Designing a nanobody against an MmcQ-like protein

An aspartate at the end of a helix marks this site on the MmcQ-like protein from Pedobacter, offering hydrogen bonds beside a largely hydrophobic surface. All structures and binding effects here are model predictions, not experimental findings.

Target sequence: MITAAWIESVCLDFEGVTEHPHFDKKAFKFKNRIFATLDFERGKLSIKLSEIDQSVFCDFQPEKIYRANGAWGKQGWTIFAFNTLKSAMLIDALTLGYVMISQNKNKLS

Starting nanobody sequence: QVQLQESGGGLVQPGGSLRLSCAASGTVSSVNIMGWYRQAPGKERELVASIGSKGTKHYAESVEGRFTISRDNVKNTLYLQMNSLKPEDTAMYYCRDFMTKSWGQGTQVTVSS

Predicted starting complex, target first:
Amino acid sequence: MITAAWIESVCLDFEGVTEHPHFDKKAFKFKNRIFATLDFERGKLSIKLSEIDQSVFCDFQPEKIYRANGAWGKQGWTIFAFNTLKSAMLIDALTLGYVMISQNKNKLS
Amino acid sequence: QVQLQESGGGLVQPGGSLRLSCAASGTVSSVNIMGWYRQAPGKERELVASIGSKGTKHYAESVEGRFTISRDNVKNTLYLQMNSLKPEDTAMYYCRDFMTKSWGQGTQVTVSS
Repeated sequence: MITAAWIESVCLDFEGVTEHPHFDKKAFKFKNRIFATLDFERGKLSIKLSEIDQSVFCDFQPEKIYRANGAWGKQGWTIFAFNTLKSAMLIDALTLGYVMISQNKNKLS
Repeated sequence: QVQLQESGGGLVQPGGSLRLSCAASGTVSSVNIMGWYRQAPGKERELVASIGSKGTKHYAESVEGRFTISRDNVKNTLYLQMNSLKPEDTAMYYCRDFMTKSWGQGTQVTVSS
């Protein structure tokens, strides 16, 4: 079973990521920009993803993975009902969110 | 571009031990999350263990307490120490680099009497 504590530890293992209170949730930031939030009580993880990655995850399991409401969803915020998802999928999603926020200055030729 | 090569698989009796290695080469200058997956015949490939750049580990429930993941950042090598092996652990074992989404070719582990 996937726990919020484990997700927290995965987020903090990424280089340059810090944890902050965010209303009734925890936010994970890279260089002062949030890439993920963790709702401990409701079992929800929100990750900012590219439009392409968001579509892939949402199509894969639409009942467990869906766009945030309104403008947030359009900006890439994607909600994962994580306690029924596989750990490998969550690691993939978190890694993609981290890569997007951390590599905006790193170009691959 | 990361290239991954697994080794250390083989035939072992129940209760035995094996140590798998995964050598990473190519553009490995970045810190990455890595993991071991396995795939038994007729089953989906499943994550067995993962280790982050700062040592955060995760184990599948079926192997916790028996398997230990580790990494040597000098050698760019990922390890899986497998103790108390069971027939259910029989599978092709794959190394994965999550940052580049790279896979190795796999190494076979067979546990039978």

Numbering is sequential along each chain and follows no antibody scheme. The binder's CDR2 loop surrounds that aspartate, target Asp13, while CDR3 lies along the target helix bearing Ile91, Asp92 and Thr95. Each design mutates the reference, meaning the best binder so far, and its mutations carry forward only if it becomes the new reference.

Problem: Binder Thr56 hydrogen-bonds to target Asp13, binder His58 meets target Trp6 and Ser87, and binder Met99 rests on target Thr95, Tyr98 and Val99. If you try Thr56His, Met99Leu and His58Ile together, what outcome do you anticipate?

Solution: A large predicted decline. No reliable binding arrangement emerges, and the loss cannot be assigned to any one mutation.

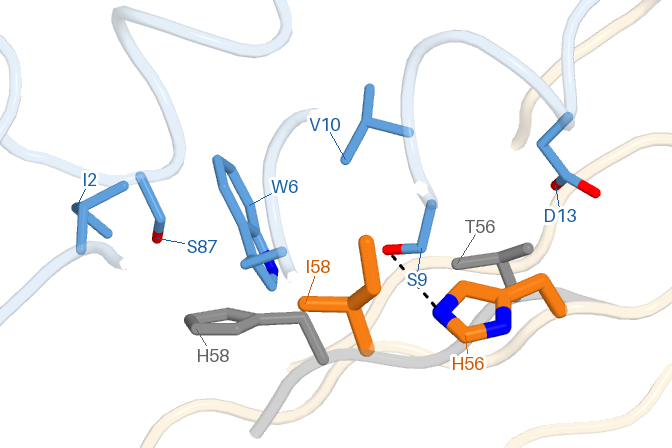
His58Ile and Thr56His near target Trp6, Ser9, Asp13 and Ser87, with old side chains gray, new ones orange and target residues blue. The close-ups each come from a single predicted structure, whose polar contacts are dashed; some don't hold up in repeat predictions, and the text doesn't count them.

Problem: Binder Val31, in CDR1, has no steady contact with the target. What is the likely effect of Val31Ala?

Solution: A predicted gain in binding, making this design the reference. Ala31 settles against target Tyr98, perhaps because a smaller side chain lets the loop approach more closely.

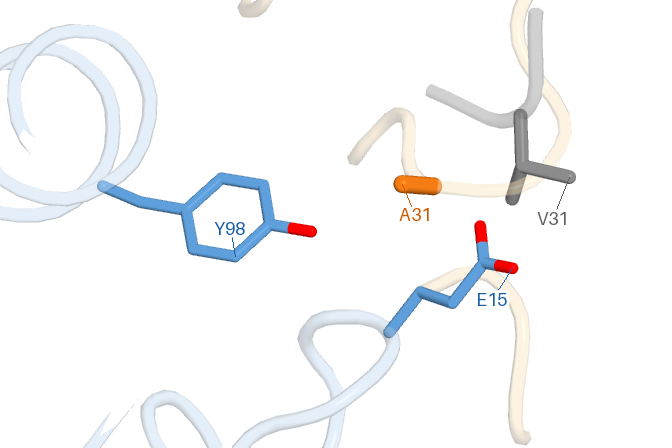
Val31Ala with target Glu15 and Tyr98.

Problem: Binder His58, in CDR2, lies against target Trp6 and Ser87 and hydrogen-bonds to the serine. Suppose His58Tyr is present. Does the nanobody become a poorer binder?

Solution: Yes, it is predicted to be poorer. Tyrosine keeps the packing but loses the hydrogen bond, suggesting that an aromatic ring alone cannot replace histidine's well-placed ring nitrogen.

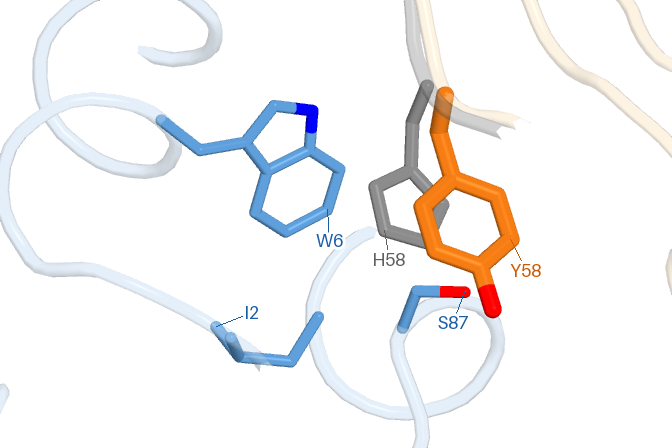
His58Tyr with target Ile2, Trp6 and Ser87.

Problem: Binder Lys54, in CDR2, hydrogen-bonds to the backbone of target Leu12, and both touches target Asp13 and bonds to it through its own backbone. After Lys54Gln, how well does the nanobody bind?

Solution: Much less well, by prediction, with no dependable placement on the target. Lysine's positive charge may suit the exposed carbonyls at the helix end in a way that shorter, neutral glutamine cannot.

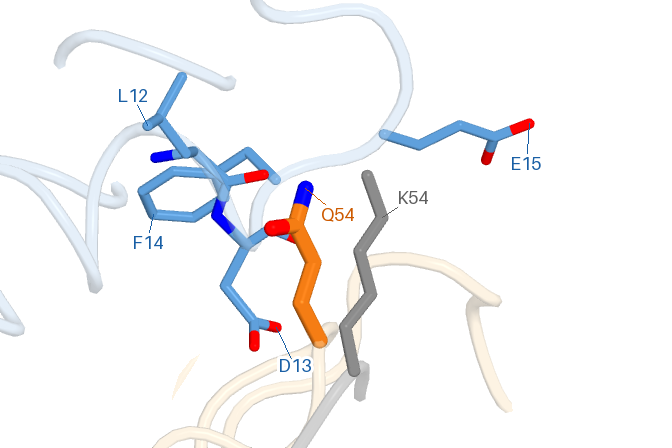
Lys54Gln overlaid on the reference pose, with target Leu12, Asp13, Phe14 and Glu15.

Problem: Binder His58 still contacts target Trp6 and Ser87. Does His58Pro make the association less stable?

Solution: Yes, the modelled association is far less stable, and its geometry is uncertain. Proline lacks histidine's hydrogen-bonding side chain and may also distort the binder's backbone.

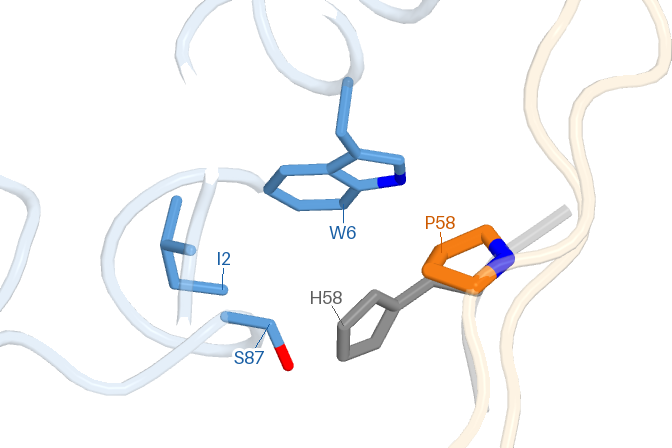
His58Pro overlaid on the reference pose, with target Ile2, Trp6 and Ser87.

Problem: Binder Ala31 meets target Tyr98, binder Ser50 grazes target Ile91, and binder Thr56 contacts target Ser9, Val10 and Asp13. Is a design with Ala31Met, Ser50Tyr and Thr56Asp better, worse or tied?

Solution: Far worse in the prediction, and the binder docks differently. Its Met31 has no lasting contact, its Tyr50 lies on target Val56 and Phe60, and its Asp56 sits near the like charge of target Asp92. Repulsion from target Asp13 or added bulk could disfavor the original arrangement, but these causes are not separated.

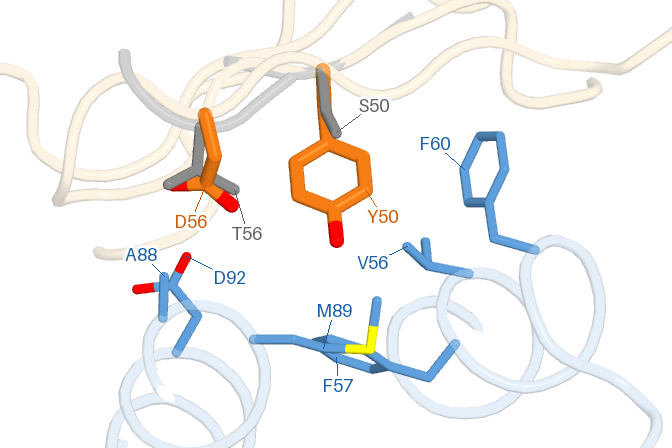
Thr56Asp and Ser50Tyr, with the old binder overlaid on the new pose, near target Val56, Phe60 and Asp92.

Problem: Binder Thr56, in CDR2, nestles against target Ser9, Val10 and Asp13, hydrogen-bonding to the aspartate and to the serine's backbone. If you try Thr56Asn alone, what do you anticipate?

Solution: A steep decline in predicted binding, with no well-defined complex. Asparagine is also polar, so threonine's shape and hydroxyl position probably matter more than polarity alone.

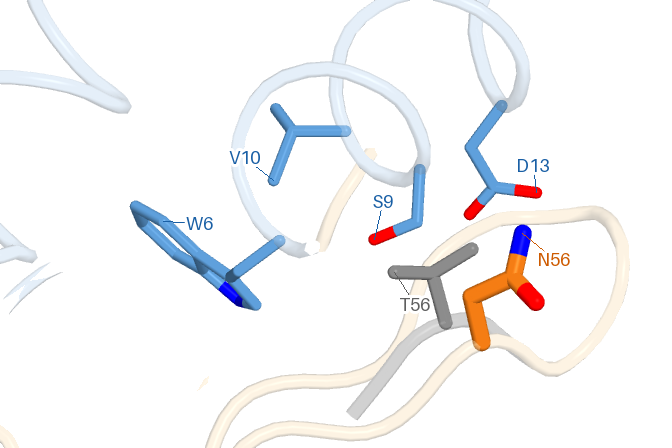
Thr56Asn with target Trp6, Ser9, Val10 and Asp13.

Problem: Binder Met34 has no regular target partner, binder His58 meets target Trp6 and Ser87, and binder Met99 lies by target Tyr98 and Val99. What is the likely effect of Met34Leu, His58Tyr and Met99Arg?

Solution: A large predicted loss, leaving no trustworthy pose. His58Tyr is already unfavorable alone, and placing charged arginine on a hydrophobic patch may add to the cost.

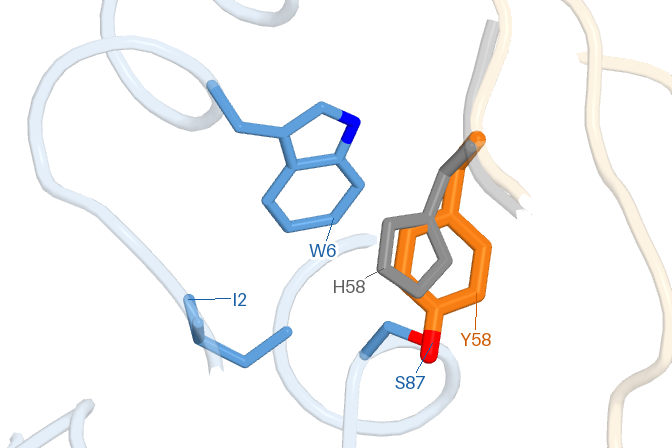
His58Tyr overlaid on the reference pose, with target Ile2, Trp6 and Ser87.

Problem: Binder Asn32 makes no steady contact, binder Ser53 hydrogen-bonds to target Asp13 through backbone and side chain, and binder Lys57 brushes target Trp6. Suppose Asn32Ser, Ser53Gly and Lys57Thr are present. Does the nanobody become a poorer binder?

Solution: No, it is predicted to be better, and this design becomes the reference. Gly53 keeps the backbone bond, Ser32 and Thr57 add no contacts, and binder Met99 now reaches target Phe14. Glycine may ease the turn around target Asp13, though no mutation can take sole credit.

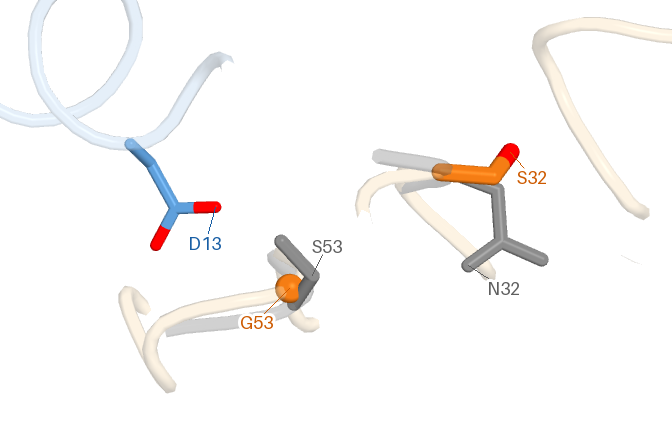
Ser53Gly and Asn32Ser with target Asp13.

Problem: Binder Met99, in CDR3, now rests on target Phe14, Tyr98 and Val99. After Met99Phe, how well does the nanobody bind?

Solution: About as well as before, by prediction, so the reference keeps methionine. Phenylalanine covers the same residues plus target Thr95. The patch seems to accept either nonpolar side chain, and an added contact need not bring a gain.

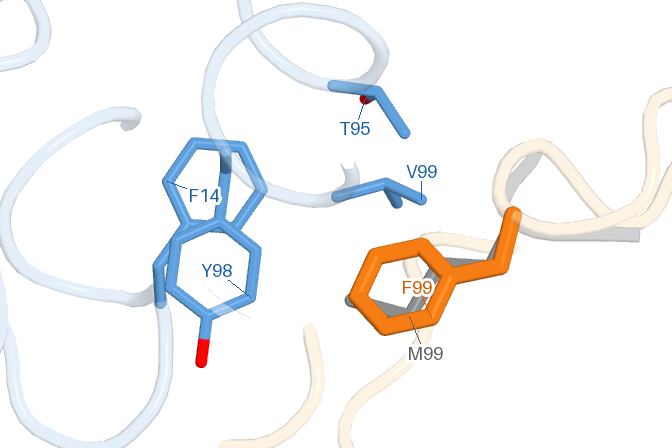
Met99Phe with target Phe14, Thr95, Tyr98 and Val99.

Problem: Binder Gly53 bonds to target Asp13, binder His58 meets target Trp6 and Ser87, and binder Phe98 covers target Ile91, Asp92 and Thr95. Do Gly53Asn, His58Ile and Phe98Thr make the association less stable?

Solution: Yes, computed stability falls sharply. Asn53 keeps the backbone bond, but Ile58 touches target Trp6 and Ile91 without bonding to Ser87, and Thr98 reaches only target Thr95. The missing hydrogen bond and aromatic packing may both contribute.

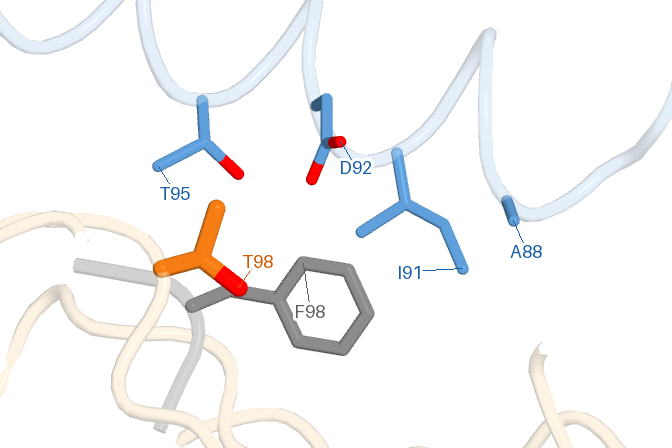
Phe98Thr with target Ala88, Ile91, Asp92 and Thr95.

Problem: Binder Gly52, in CDR2, only skims target Asp13. Is the Gly52Lys design better, worse or tied?

Solution: Far worse in predicted binding, with no convincing docked arrangement. A long side chain probably lacks room where the loop closes around the aspartate, despite its complementary charge.

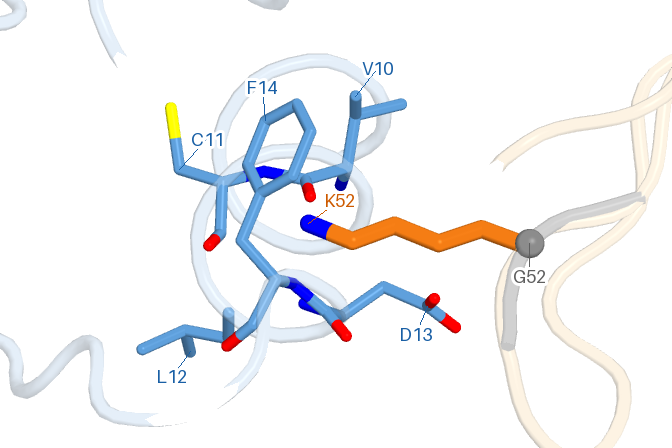
Gly52Lys overlaid on the reference pose, with target Val10, Asp13 and Phe14.

Problem: Binder Ser29 and Ser30, in CDR1, make no sustained target contact. If you try Ser29Asp and Ser30Lys, what do you anticipate?

Solution: A predicted improvement, and this design becomes the reference. Neither new residue steadily touches the target, so the contacts do not explain the gain.

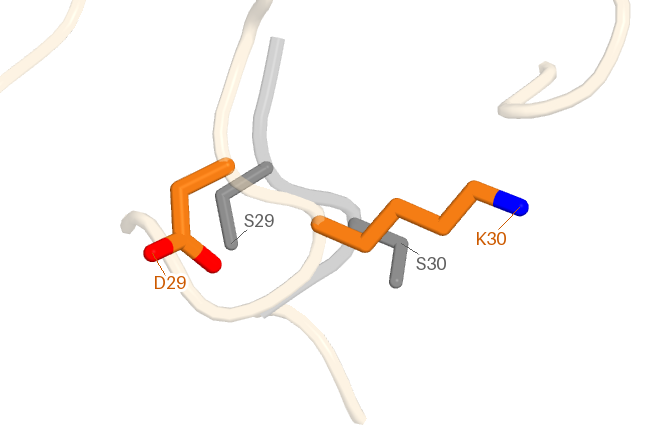
Ser29Asp and Ser30Lys, with no target residue close enough to draw.

Problem: Binder Ala31 now only grazes target Phe14 and Glu15, while binder Thr56 touches target Ser9 and hydrogen-bonds to target Asp13. What is the likely effect of Ala31Ile with Thr56Ser?

Solution: A large loss in modelled binding. Ile31 finds no steady partner. Ser56 keeps its packing and side-chain bond but loses its backbone bond to target Asp13, and binder Phe98 loses target Thr95. Either added bulk in CDR1 or the missing threonine methyl could unsettle the fit.

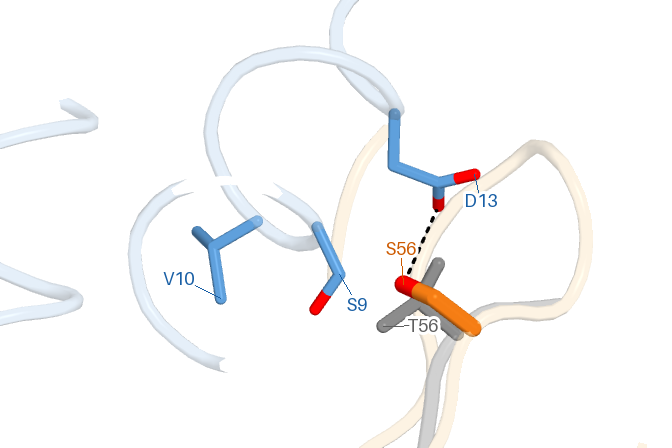
Thr56Ser with target Ser9, Val10 and Asp13.

Problem: Binder Ser50 brushes target Ile91, binder His58 meets target Trp6 and Ser87, and binder Phe98 covers target Ile91, Asp92 and Thr95. Suppose Ser50Val, His58Gln and Phe98Arg are present. Does the nanobody become a poorer binder?

Solution: Yes, a much poorer one by prediction, with no reliable placement. Removing both rings plausibly costs packing, but the individual effects are unknown.

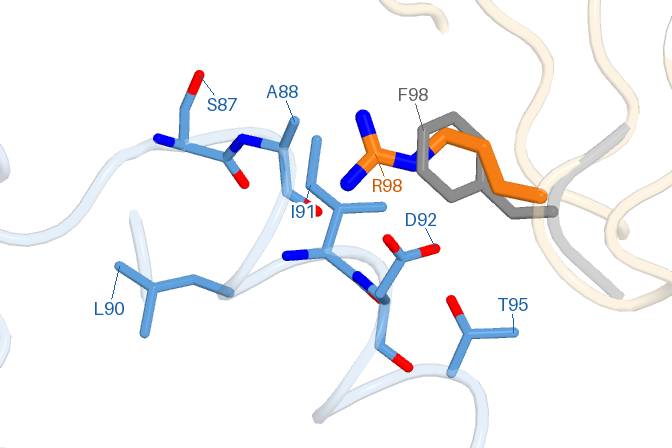
Phe98Arg overlaid on the reference pose, with target Ala88, Ile91, Asp92 and Thr95.

Problem: Binder Thr57 skims target Trp6, binder Phe98 covers target Ile91, Asp92 and Thr95, and binder Met99 meets target Thr95, Tyr98 and Val99. After Thr57Ile, Phe98Thr and Met99Phe, how well does the nanobody bind?

Solution: It is expected to bind far less well. Ile57 has no steady contact, Thr98 retains only target Thr95, and binder Tyr37 loses target Ala88, although Phe99 adds target Phe14. Since Met99Phe alone is about neutral, the lost Phe98 ring is a reasonable suspect, but Thr57Ile may contribute.

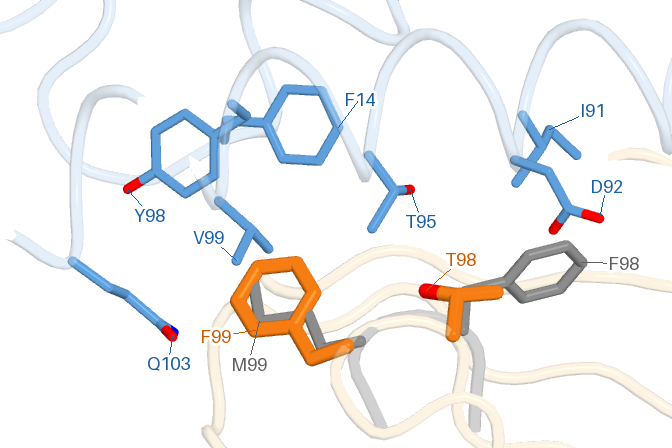
Met99Phe and Phe98Thr with target Phe14, Ile91, Asp92, Thr95, Tyr98 and Val99.

Problem: Binder Met34, in CDR1, has no lasting target contact. Does Met34Leu alone make the association less stable?

Solution: No, predicted stability is about the same, and the reference stands. Leucine also stays off the target, consistent with a conservative swap outside the interface.

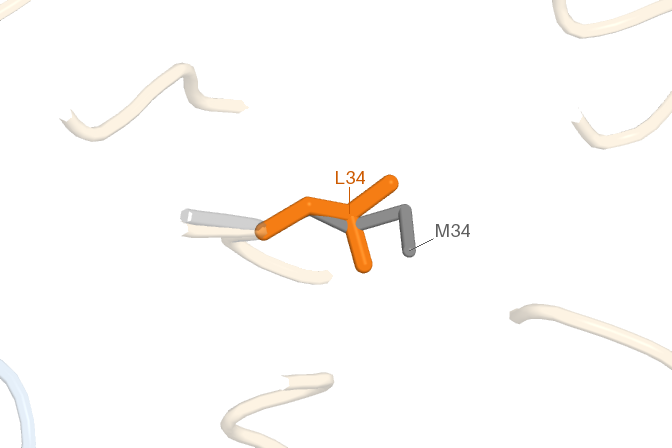
Met34Leu, with no target residue near enough to show.

Problem: Binder Met99 lies against target Thr95, Tyr98 and Val99. Is the Met99Tyr design better, worse or tied?

Solution: Far worse in predicted binding. Tyr99 keeps those partners and adds target Phe14, but binder Phe98 loses target Thr95. Because phenylalanine is tolerated here, the likely trouble is the hydroxyl, which may be costly to bury or may nudge CDR3 aside.

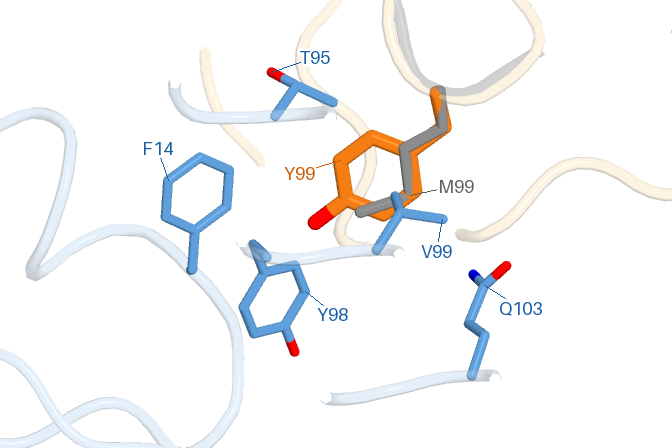
Met99Tyr with target Phe14, Thr95, Tyr98, Val99 and Gln103.

The best design overall carries Ser29Asp, Ser30Lys, Val31Ala, Asn32Ser, Ser53Gly and Lys57Thr. It is predicted to bind far better than the starting nanobody, with a confidently modelled interface.

Final sequence: QVQLQESGGGLVQPGGSLRLSCAASGTVDKASIMGWYRQAPGKERELVASIGGKGTTHYAESVEGRFTISRDNVKNTLYLQMNSLKPEDTAMYYCRDFMTKSWGQGTQVTVSS

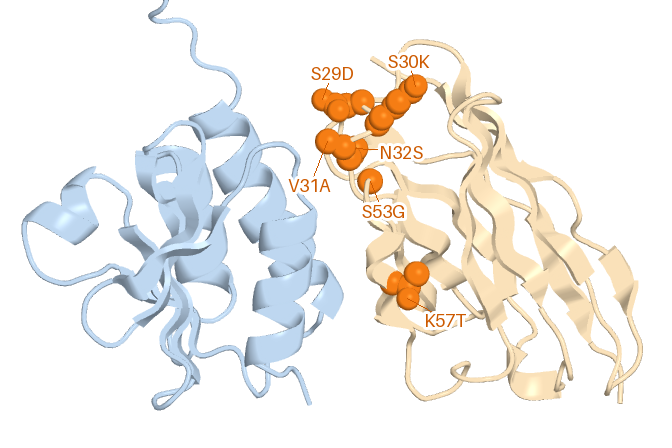
The final complex, with the target pale blue, the binder pale orange and side chains that differ from the start as orange spheres.

The predictions favor a binder whose CDR2 cups target Asp13 with backbone hydrogen bonds from positions 53 to 56. Within that loop they favor tiny Gly52, positive Lys54 reaching the backbone of target Leu12, and the branched, hydroxyl-bearing Thr56. Nearby, binder His58 combines packing on target Trp6 with a hydrogen bond to target Ser87.

In CDR3, they favor aromatic Phe98 over target Ile91, Asp92 and Thr95, with nonpolar methionine or phenylalanine at binder position 99. The salt bridge from binder Arg96 to target Asp92 persists, as does packing by binder Ile33, Tyr37 and Leu47, though none is tested by mutation.

Predicted gains come mostly around this core, from small residues at binder positions 31, 32, 53 and 57 and a charged pair at 29 and 30, with only Ala31 assessed alone. The predictions argue against bulk at binder position 52, tyrosine at 99, and replacing binder Lys54, Thr56, His58 or Phe98.